# Fitting a helical minibinder to a LuxR family regulator

The surface this binder covers is a broad, mostly hydrophobic patch formed by several helices in the N-terminal half of the target, with charged and polar side chains around its rim. The target is a LuxR family transcriptional regulator from Chloroflexota, and the binder is an 87-residue design with three helices.

Target sequence: MTLLRRLIETLLQKKDAVEESRVFLQDEELIAVIKDVARQQKRAEEDIVADFTKVGLNQFLTQNELEERWSSLSRREQQVAALICLGYRNYEIAEILVIAPETVKTHLQSIFNKFNLRSSKELRLALKNWDFREWWDHNRQE

Starting binder: SSELEERLRRLVEEIGSEAGRQLRRVLKIAEKAGAPVEEVERILRSLYRSVEESVRGGESEESIVALIFFYRLILIELIQRLRRRNS

Predicted starting complex, target first:
Amino acid sequence: MTLLRRLIETLLQKKDAVEESRVFLQDEELIAVIKDVARQQKRAEEDIVADFTKVGLNQFLTQNELEERWSSLSRREQQVAALICLGYRNYEIAEILVIAPETVKTHLQSIFNKFNLRSSKELRLALKNWDFREWWDHNRQE
Amino acid sequence: SSELEERLRRLVEEIGSEAGRQLRRVLKIAEKAGAPVEEVERILRSLYRSVEESVRGGESEESIVALIFFYRLILIELIQRLRRRNS
């Protein structure tokens, strides 16, 4: 059992948002945001805290899973996936990487299987928040 | 609202300016506690990266706040666990 899983289980089992709010006393901006949202939505602050915890957890788990799947890609697969996310077509990827078009298709199949996705469009949506221009600039020369 | 947007901007800036220092501080605590330093580092780097990417990707203000809130909860719980282990 990993440390991360234990931390998440502890947070999911916490029942008293008031005690958590006291832990955040030094974070006045975050407390103010919670109060503003609660006022705007006409909801109790405790309900806003519970929603933020759940939404934040879901976003973090999704991001962590994407990072694990990315790490399971070979270096060549990562290059192909990055170029797909930058908007290149298969034939352009084949030219850039100096490989056969059929090899690009084989890499894409593997990428889709490892991400449990069916298309380049789905891959771009899943990784939409990632900065592939910067990634490519640091990783292309190998 | 513009007031909420301004508070979020300040909050993101504060987290960005403190992230490296917080990481080094927590890793020193983990090292003294005999805890798995590599796992602690991965958790903290992944949490901060998630905030950065949400801001860069233009996620909604509520989504960014939720992720910042979760980052703070995990950081606090992690420090508390490490200090109990060290005491």

All structures and shifts in binding here come from a computer model of the interface, and none is measured. Every change is made to the binder, and each mutant is built on and compared with the template, meaning the best design so far.

## The middle of helix 3 and the flanking helices

The first mutant is A66→Q, and the modelled interface deteriorates sharply. In the template, this helix 3 alanine rests against the target's F52 and V55. Glutamine is longer and polar, so it may be hard to accommodate in these surroundings, but the mutant has no reliable pose in which to check that.

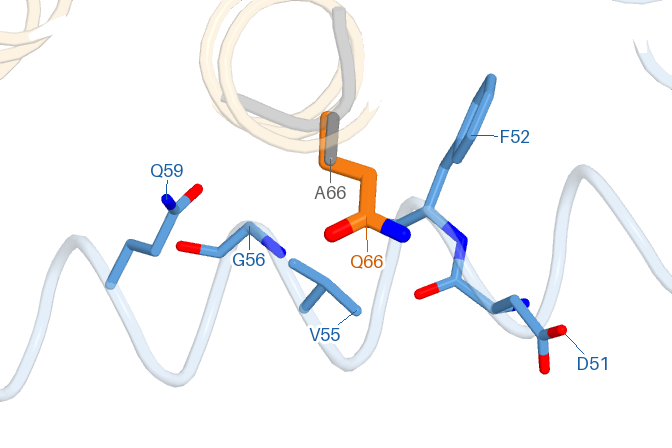
A66→Q overlaid on the template's pose near target F52, V55 and Q59, with the old side chain gray, the new one orange and target residues blue. Only one of the repeated predictions is pictured each time, with dashes for its possible hydrogen bonds; a bond that most other predictions lack is treated as absent in the text.

Pairing A66→Q with F69→V also brings a large deterioration. The binder's F69 normally reaches target L30, I34, V49 and F52, a span valine is too short to cover. The binder's placement becomes uncertain, though A66→Q does that alone, so the valine's effect is unclear.

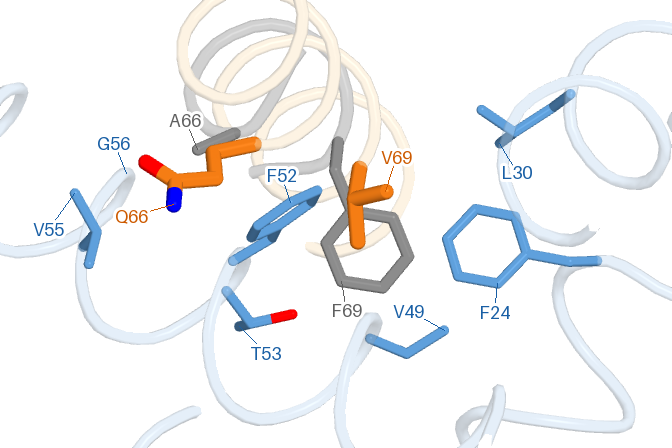
F69→V and A66→Q beside target L30, V49, F52 and V55.

With E39→M and F70→L, the modelled interface gets much worse. On helix 2, E39 hydrogen-bonds to the backbone of target L3, which a methionine side chain cannot do in the same way. On helix 3, F70 lies against target G56, L57 and F60, and leucine offers less surface. Either loss could explain why no convincing complex emerges.

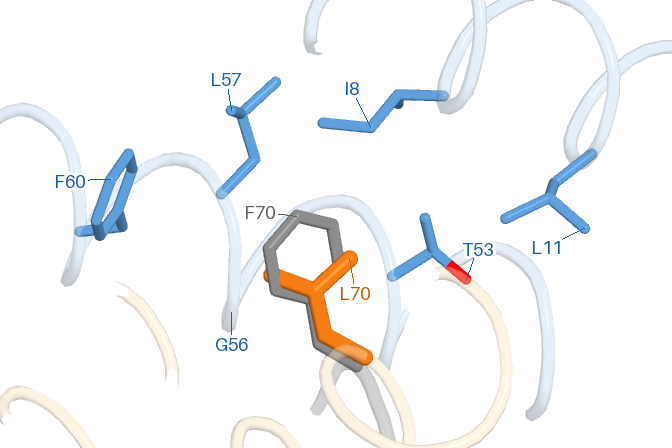
F70→L among target L11, G56, L57 and F60.

R7→N makes the modelled interface deteriorate, though less severely. This helix 1 arginine forms salt bridges with target E29 and D36 while lying across A32 and V33. Short, neutral asparagine probably cannot do either job well, although its pose is too uncertain to tell.

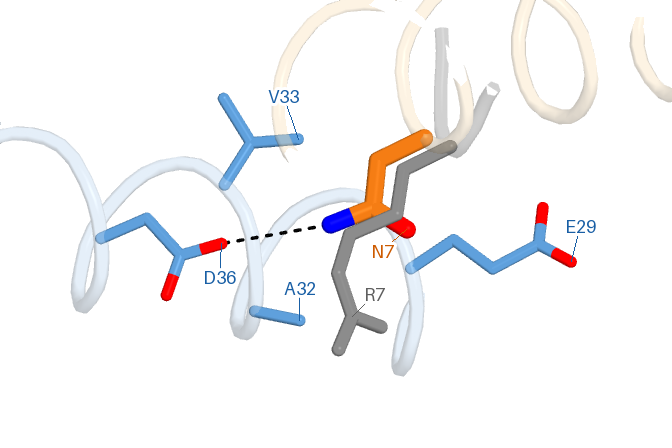
R7→N facing target E29, A32, V33 and D36.

Next is I43→P, and the deterioration is large. The binder's I43 sits in helix 2, against target L3 and L4. Proline removes much of that greasy side chain and tends to kink a helix, which may be why the model cannot dock this mutant with confidence.

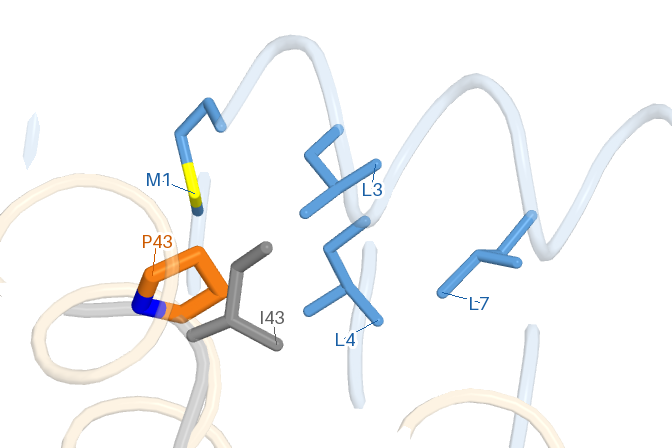
I43→P next to target L3, L4 and L7.

Combining R56→K, G57→Q and F69→H leaves the modelled interface far poorer, with no dependable pose. Near the end of helix 2, R56 leans on target D131 and G57 just grazes target N129. Putting a polar histidine into the hydrophobic site around F69 is a plausible cause, but the three changes cannot be separated.

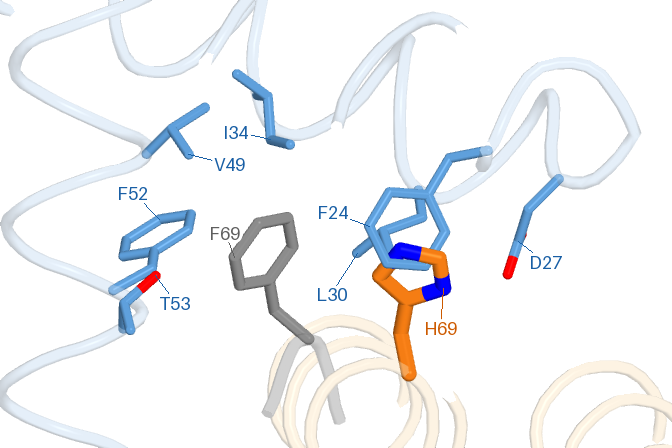
F69→H overlaid on the template's pose, near target L30, I34, V49 and F52.

For E62→P, the modelled interface deteriorates steeply. The binder's E62, early in helix 3, only brushes target Q41 and F52, so lost contacts hardly explain the result or the uncertain docking. Proline may instead disturb the local backbone.

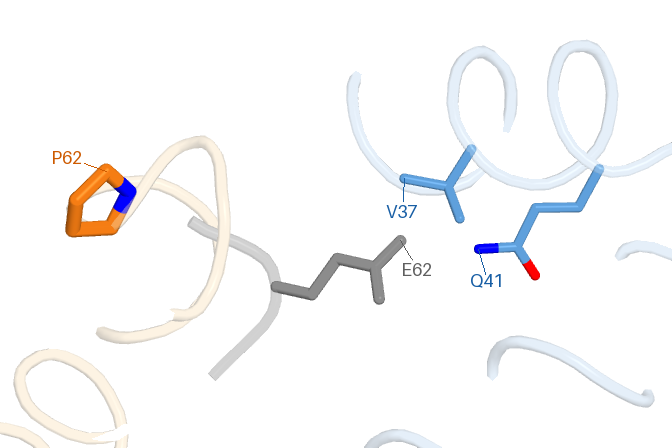
E62→P placed on the template's pose beside target V37 and Q41.

L73→N produces a large deterioration. The helix 3 leucine nestles against target L11 and T53. No trustworthy pose comes back, but the likely problem is burying an amide where a hydrocarbon side chain fits.

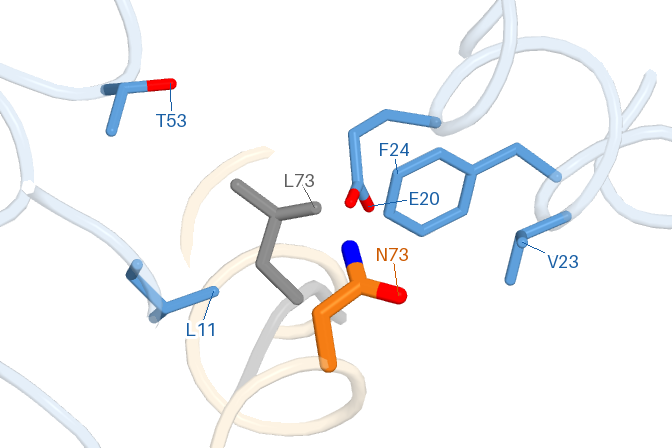
L73→N superimposed on the template's pose, near target L11, F24 and T53.

The modelled interface under F70→Y deteriorates as well. Tyrosine keeps the ring that meets target G56, L57 and F60 and adds only a hydroxyl. That group may lack room or a hydrogen-bonding partner, although the predicted arrangement is too doubtful to show which.

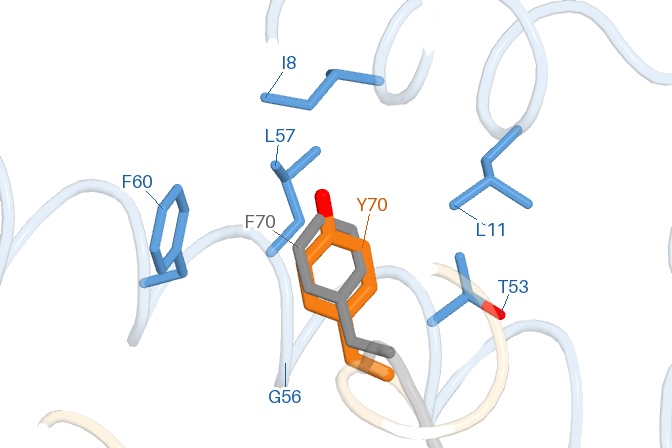
F70→Y with target L11, T53, G56, L57 and F60.

A66→L sets the modelled interface far back and leaves the pose unresolved. Leucine should suit the target's F52 and V55 chemically, yet it fares as poorly as glutamine. That suggests extra bulk at position 66 is the difficulty in this template.

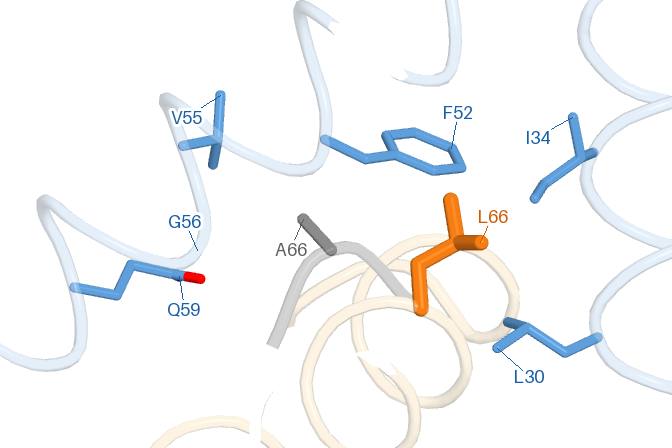
A66→L overlaid on the template's pose, near target F52, V55 and G56.

With V65→A, L67→A and F69→Y together, there is again a heavy deterioration. The alanines trim side chains that meet target V33 and F52 (from V65) and G56 and Q59 (from L67), while tyrosine brings a hydroxyl into a nonpolar site. Any of these could contribute, and there is no credible pose to distinguish them.

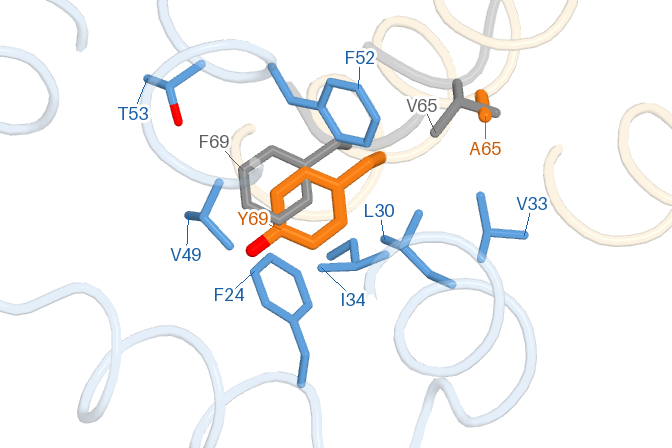
F69→Y and V65→A placed on the template's pose, by target L30, V33, I34 and F52.

## Helix 2 and the length of helix 3

The next mutant carries E53→M and V65→L, and the modelled interface improves. The binder's E53 hydrogen-bonds to target Q63 but sits close to the like-charged E67. Methionine removes that repulsion and settles against target Q63, N129 and W130. L65 keeps valine's partners, target V33 and F52, with a larger side chain.

Elsewhere, binder S63 gains hydrogen bonds to target Q59, while binder L73 loses touch with target T53. Charge relief and fuller packing are both reasonable explanations, and neither change is tested alone. Both go into the template.

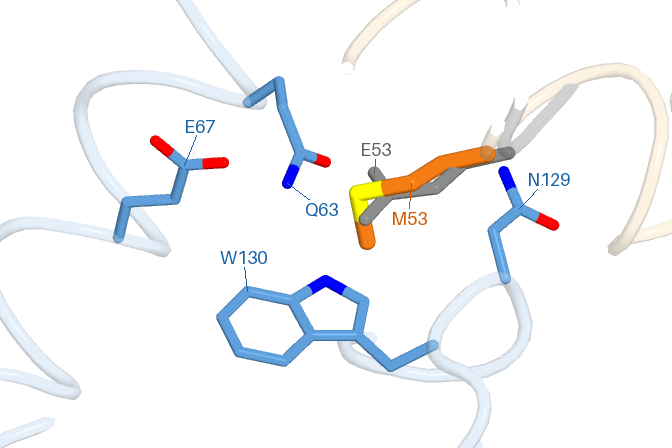
E53→M among target Q63, E67, N129 and W130.

On this template, E39→W plus F69→W makes the modelled interface deteriorate badly. Tryptophan at 39 gives up the carboxylate that binds the target's N-terminal backbone, and at 69 it may overfill the space by target L30 and V49. With the docking uncertain, both remain suspects.

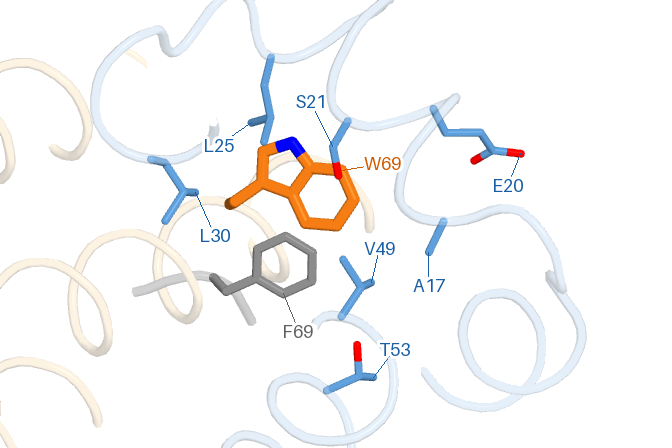
F69→W superimposed on the template's pose, near target L25, L30, V49 and T53.

I76→A gives an improvement in the modelled interface. The isoleucine, late in helix 3, contacts target F24 and L25, whereas alanine touches only F24. Its neighbours make up ground, with binder L73 reaching target L25 and binder E77 reaching target L11 and F24. The smaller side chain may let the helix sit closer, outweighing lost contacts between binder L4 and target V33 and between binder R56 and target D131. A76 is kept.

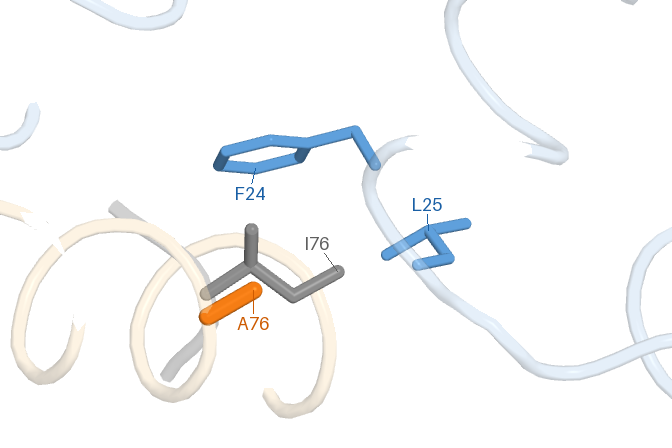
I76→A beside target F24 and L25.

With I74→M, the modelled interface improves again. Both side chains rest on target L7 and L11, so the local contacts do not explain the gain, though flexible, unbranched methionine may fit between the leucines more easily. Binder E39 adds a hydrogen bond to the backbone of target L4, and binder R56 regains its salt bridge to target D131, while binder E59 loses its bond to target N129. M74 joins the template.

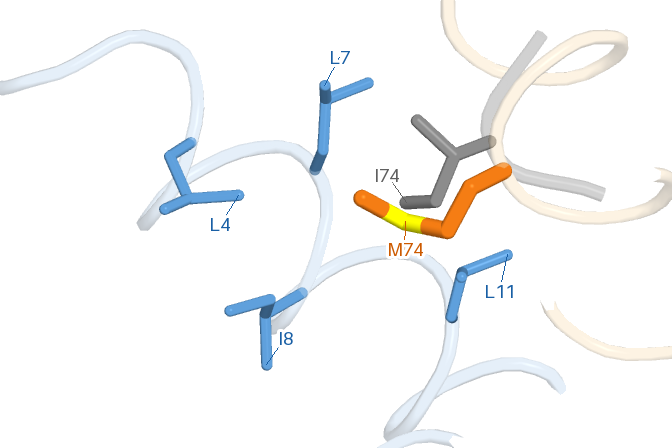
I74→M against target L4, L7, I8 and L11.

## The target's N-terminal helix and central patch

V40→D causes a large deterioration in the modelled interface. Valine and aspartate alike make only glancing contact with target L3, but the adjacent binder E39 loses its packing on L3 and its hydrogen bonds to the backbone of L3 and L4, bonding to target M1 instead. A second negative charge may displace E39 or unsettle the binder's own packing. A new salt bridge from binder E59 to target K128 is not enough to compensate.

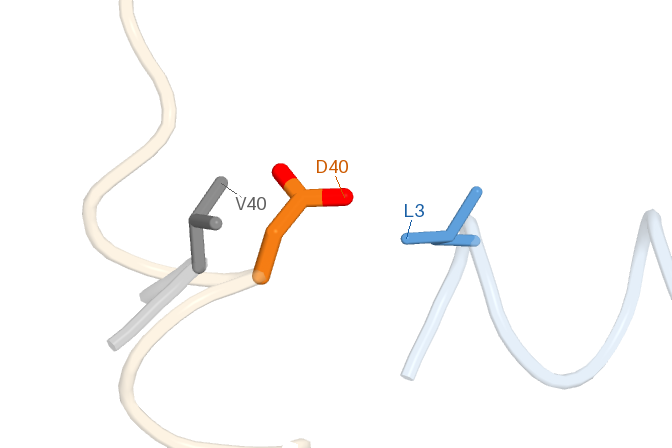
V40→D near target L3.

When R7→Q, A66→Q and E77→L are combined, the modelled interface deteriorates. Q7 still touches target V33 but loses the salt bridges to E29 and D36. L77 keeps contact with target L11 but gives up L7, T10, F24 and the salt bridge to K14. Q66 sits on target F52 and V55, as alanine does. The lost charge pairs are the likeliest cause, consistent with R7→N, although no change is isolated here.

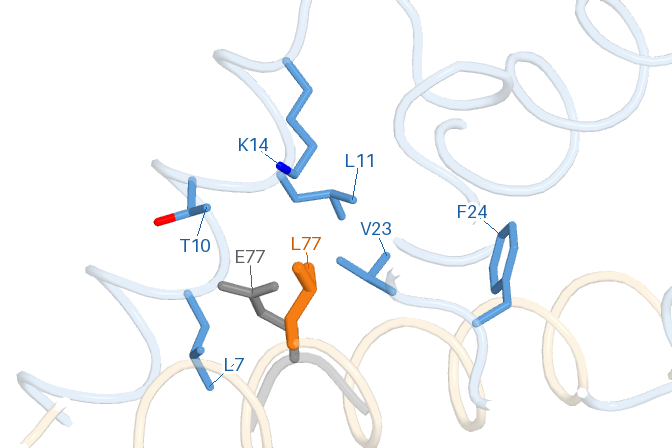
E77→L near target L7, T10, L11, K14 and F24.

R56→K, A66→Q and F69→V together improve the modelled interface. K56 lets go of target D131 and only skims E134. Q66 stays on target F52 and V55, while V69 keeps F52 but drops the ring's contacts with L25, L30, I34 and V49. Meanwhile, binder I43 reaches target L7 and binder M53 regains target Q63.

These contacts do not readily explain the gain. A smaller residue at 69 might make room for a larger one at 66, but the same pair does very poorly in the starting design. Any benefit therefore seems to depend on K56 or on the changes adopted since. All three are carried forward.

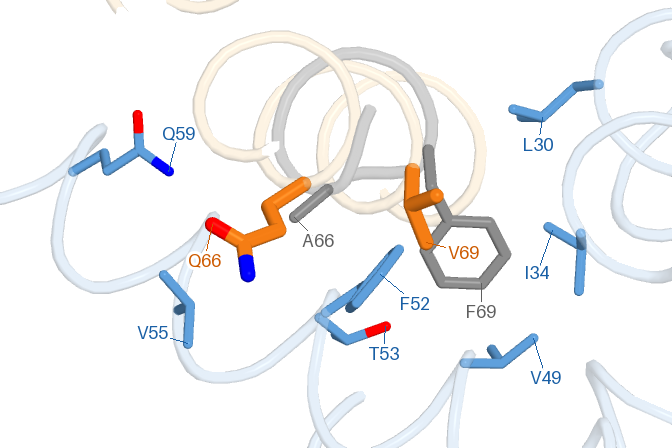
F69→V and A66→Q with target L30, V49, F52, V55 and Q59.

After I43→W and G57→N, the modelled interface is much worse. W43 touches target L4 and L7 but loses L3, and N57 rests on target N129, which glycine only grazes. Binder M53 comes away from target Q63 and W130, and binder F70 from target L11. Added bulk at either site may shift helix 2 out of place.

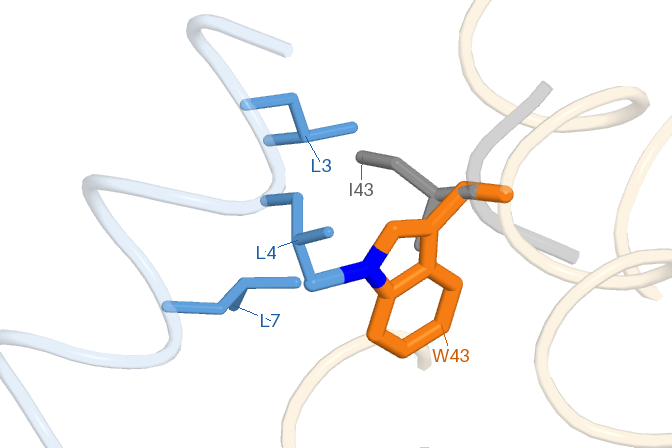
I43→W beside target L3, L4 and L7.

## The interface as a whole

The best design is the template carrying E53→M, R56→K, V65→L, A66→Q, F69→V, I74→M and I76→A. Its modelled interface is far better than the starting one, and its pose is predicted with confidence.

Final binder: SSELEERLRRLVEEIGSEAGRQLRRVLKIAEKAGAPVEEVERILRSLYRSVEMSVKGGESEESILQLIVFYRLMLAELIQRLRRRNS

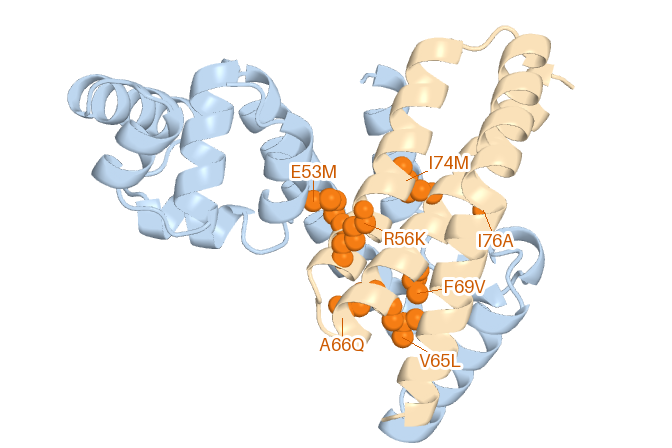
The final complex, with the target pale blue, the binder pale orange and side chains that differ from the start shown as orange spheres.

The predictions favor a hydrophobic core centred on helix 3. The binder's F70 lies among target L11, T53, G56, L57 and F60, L73 meets L11, L25 and T53, and M74 covers L7, I8 and L11. Binder L65 rests on target V33 and F52, and I43 covers the target's N-terminal leucines. Alanine is preferred to isoleucine at 76, opposite target F24. Positions 66 and 69 are best chosen together and in context, since glutamine and valine are favored only alongside other changes.

Around the rim, the predictions favor keeping the binder's R7 against target E29 and D36, E77 against target K14, and E39 on the target's N-terminal backbone. A neutral, hydrophobic residue appears to suit position 53, near target E67 and W130. They argue against proline at 43 or 62, aspartate at 40, asparagine at 73 and an added hydroxyl at 70. Tryptophan at 39, 43 or 69 and histidine or tyrosine at 69 also look unfavorable, though each is tested only in combination.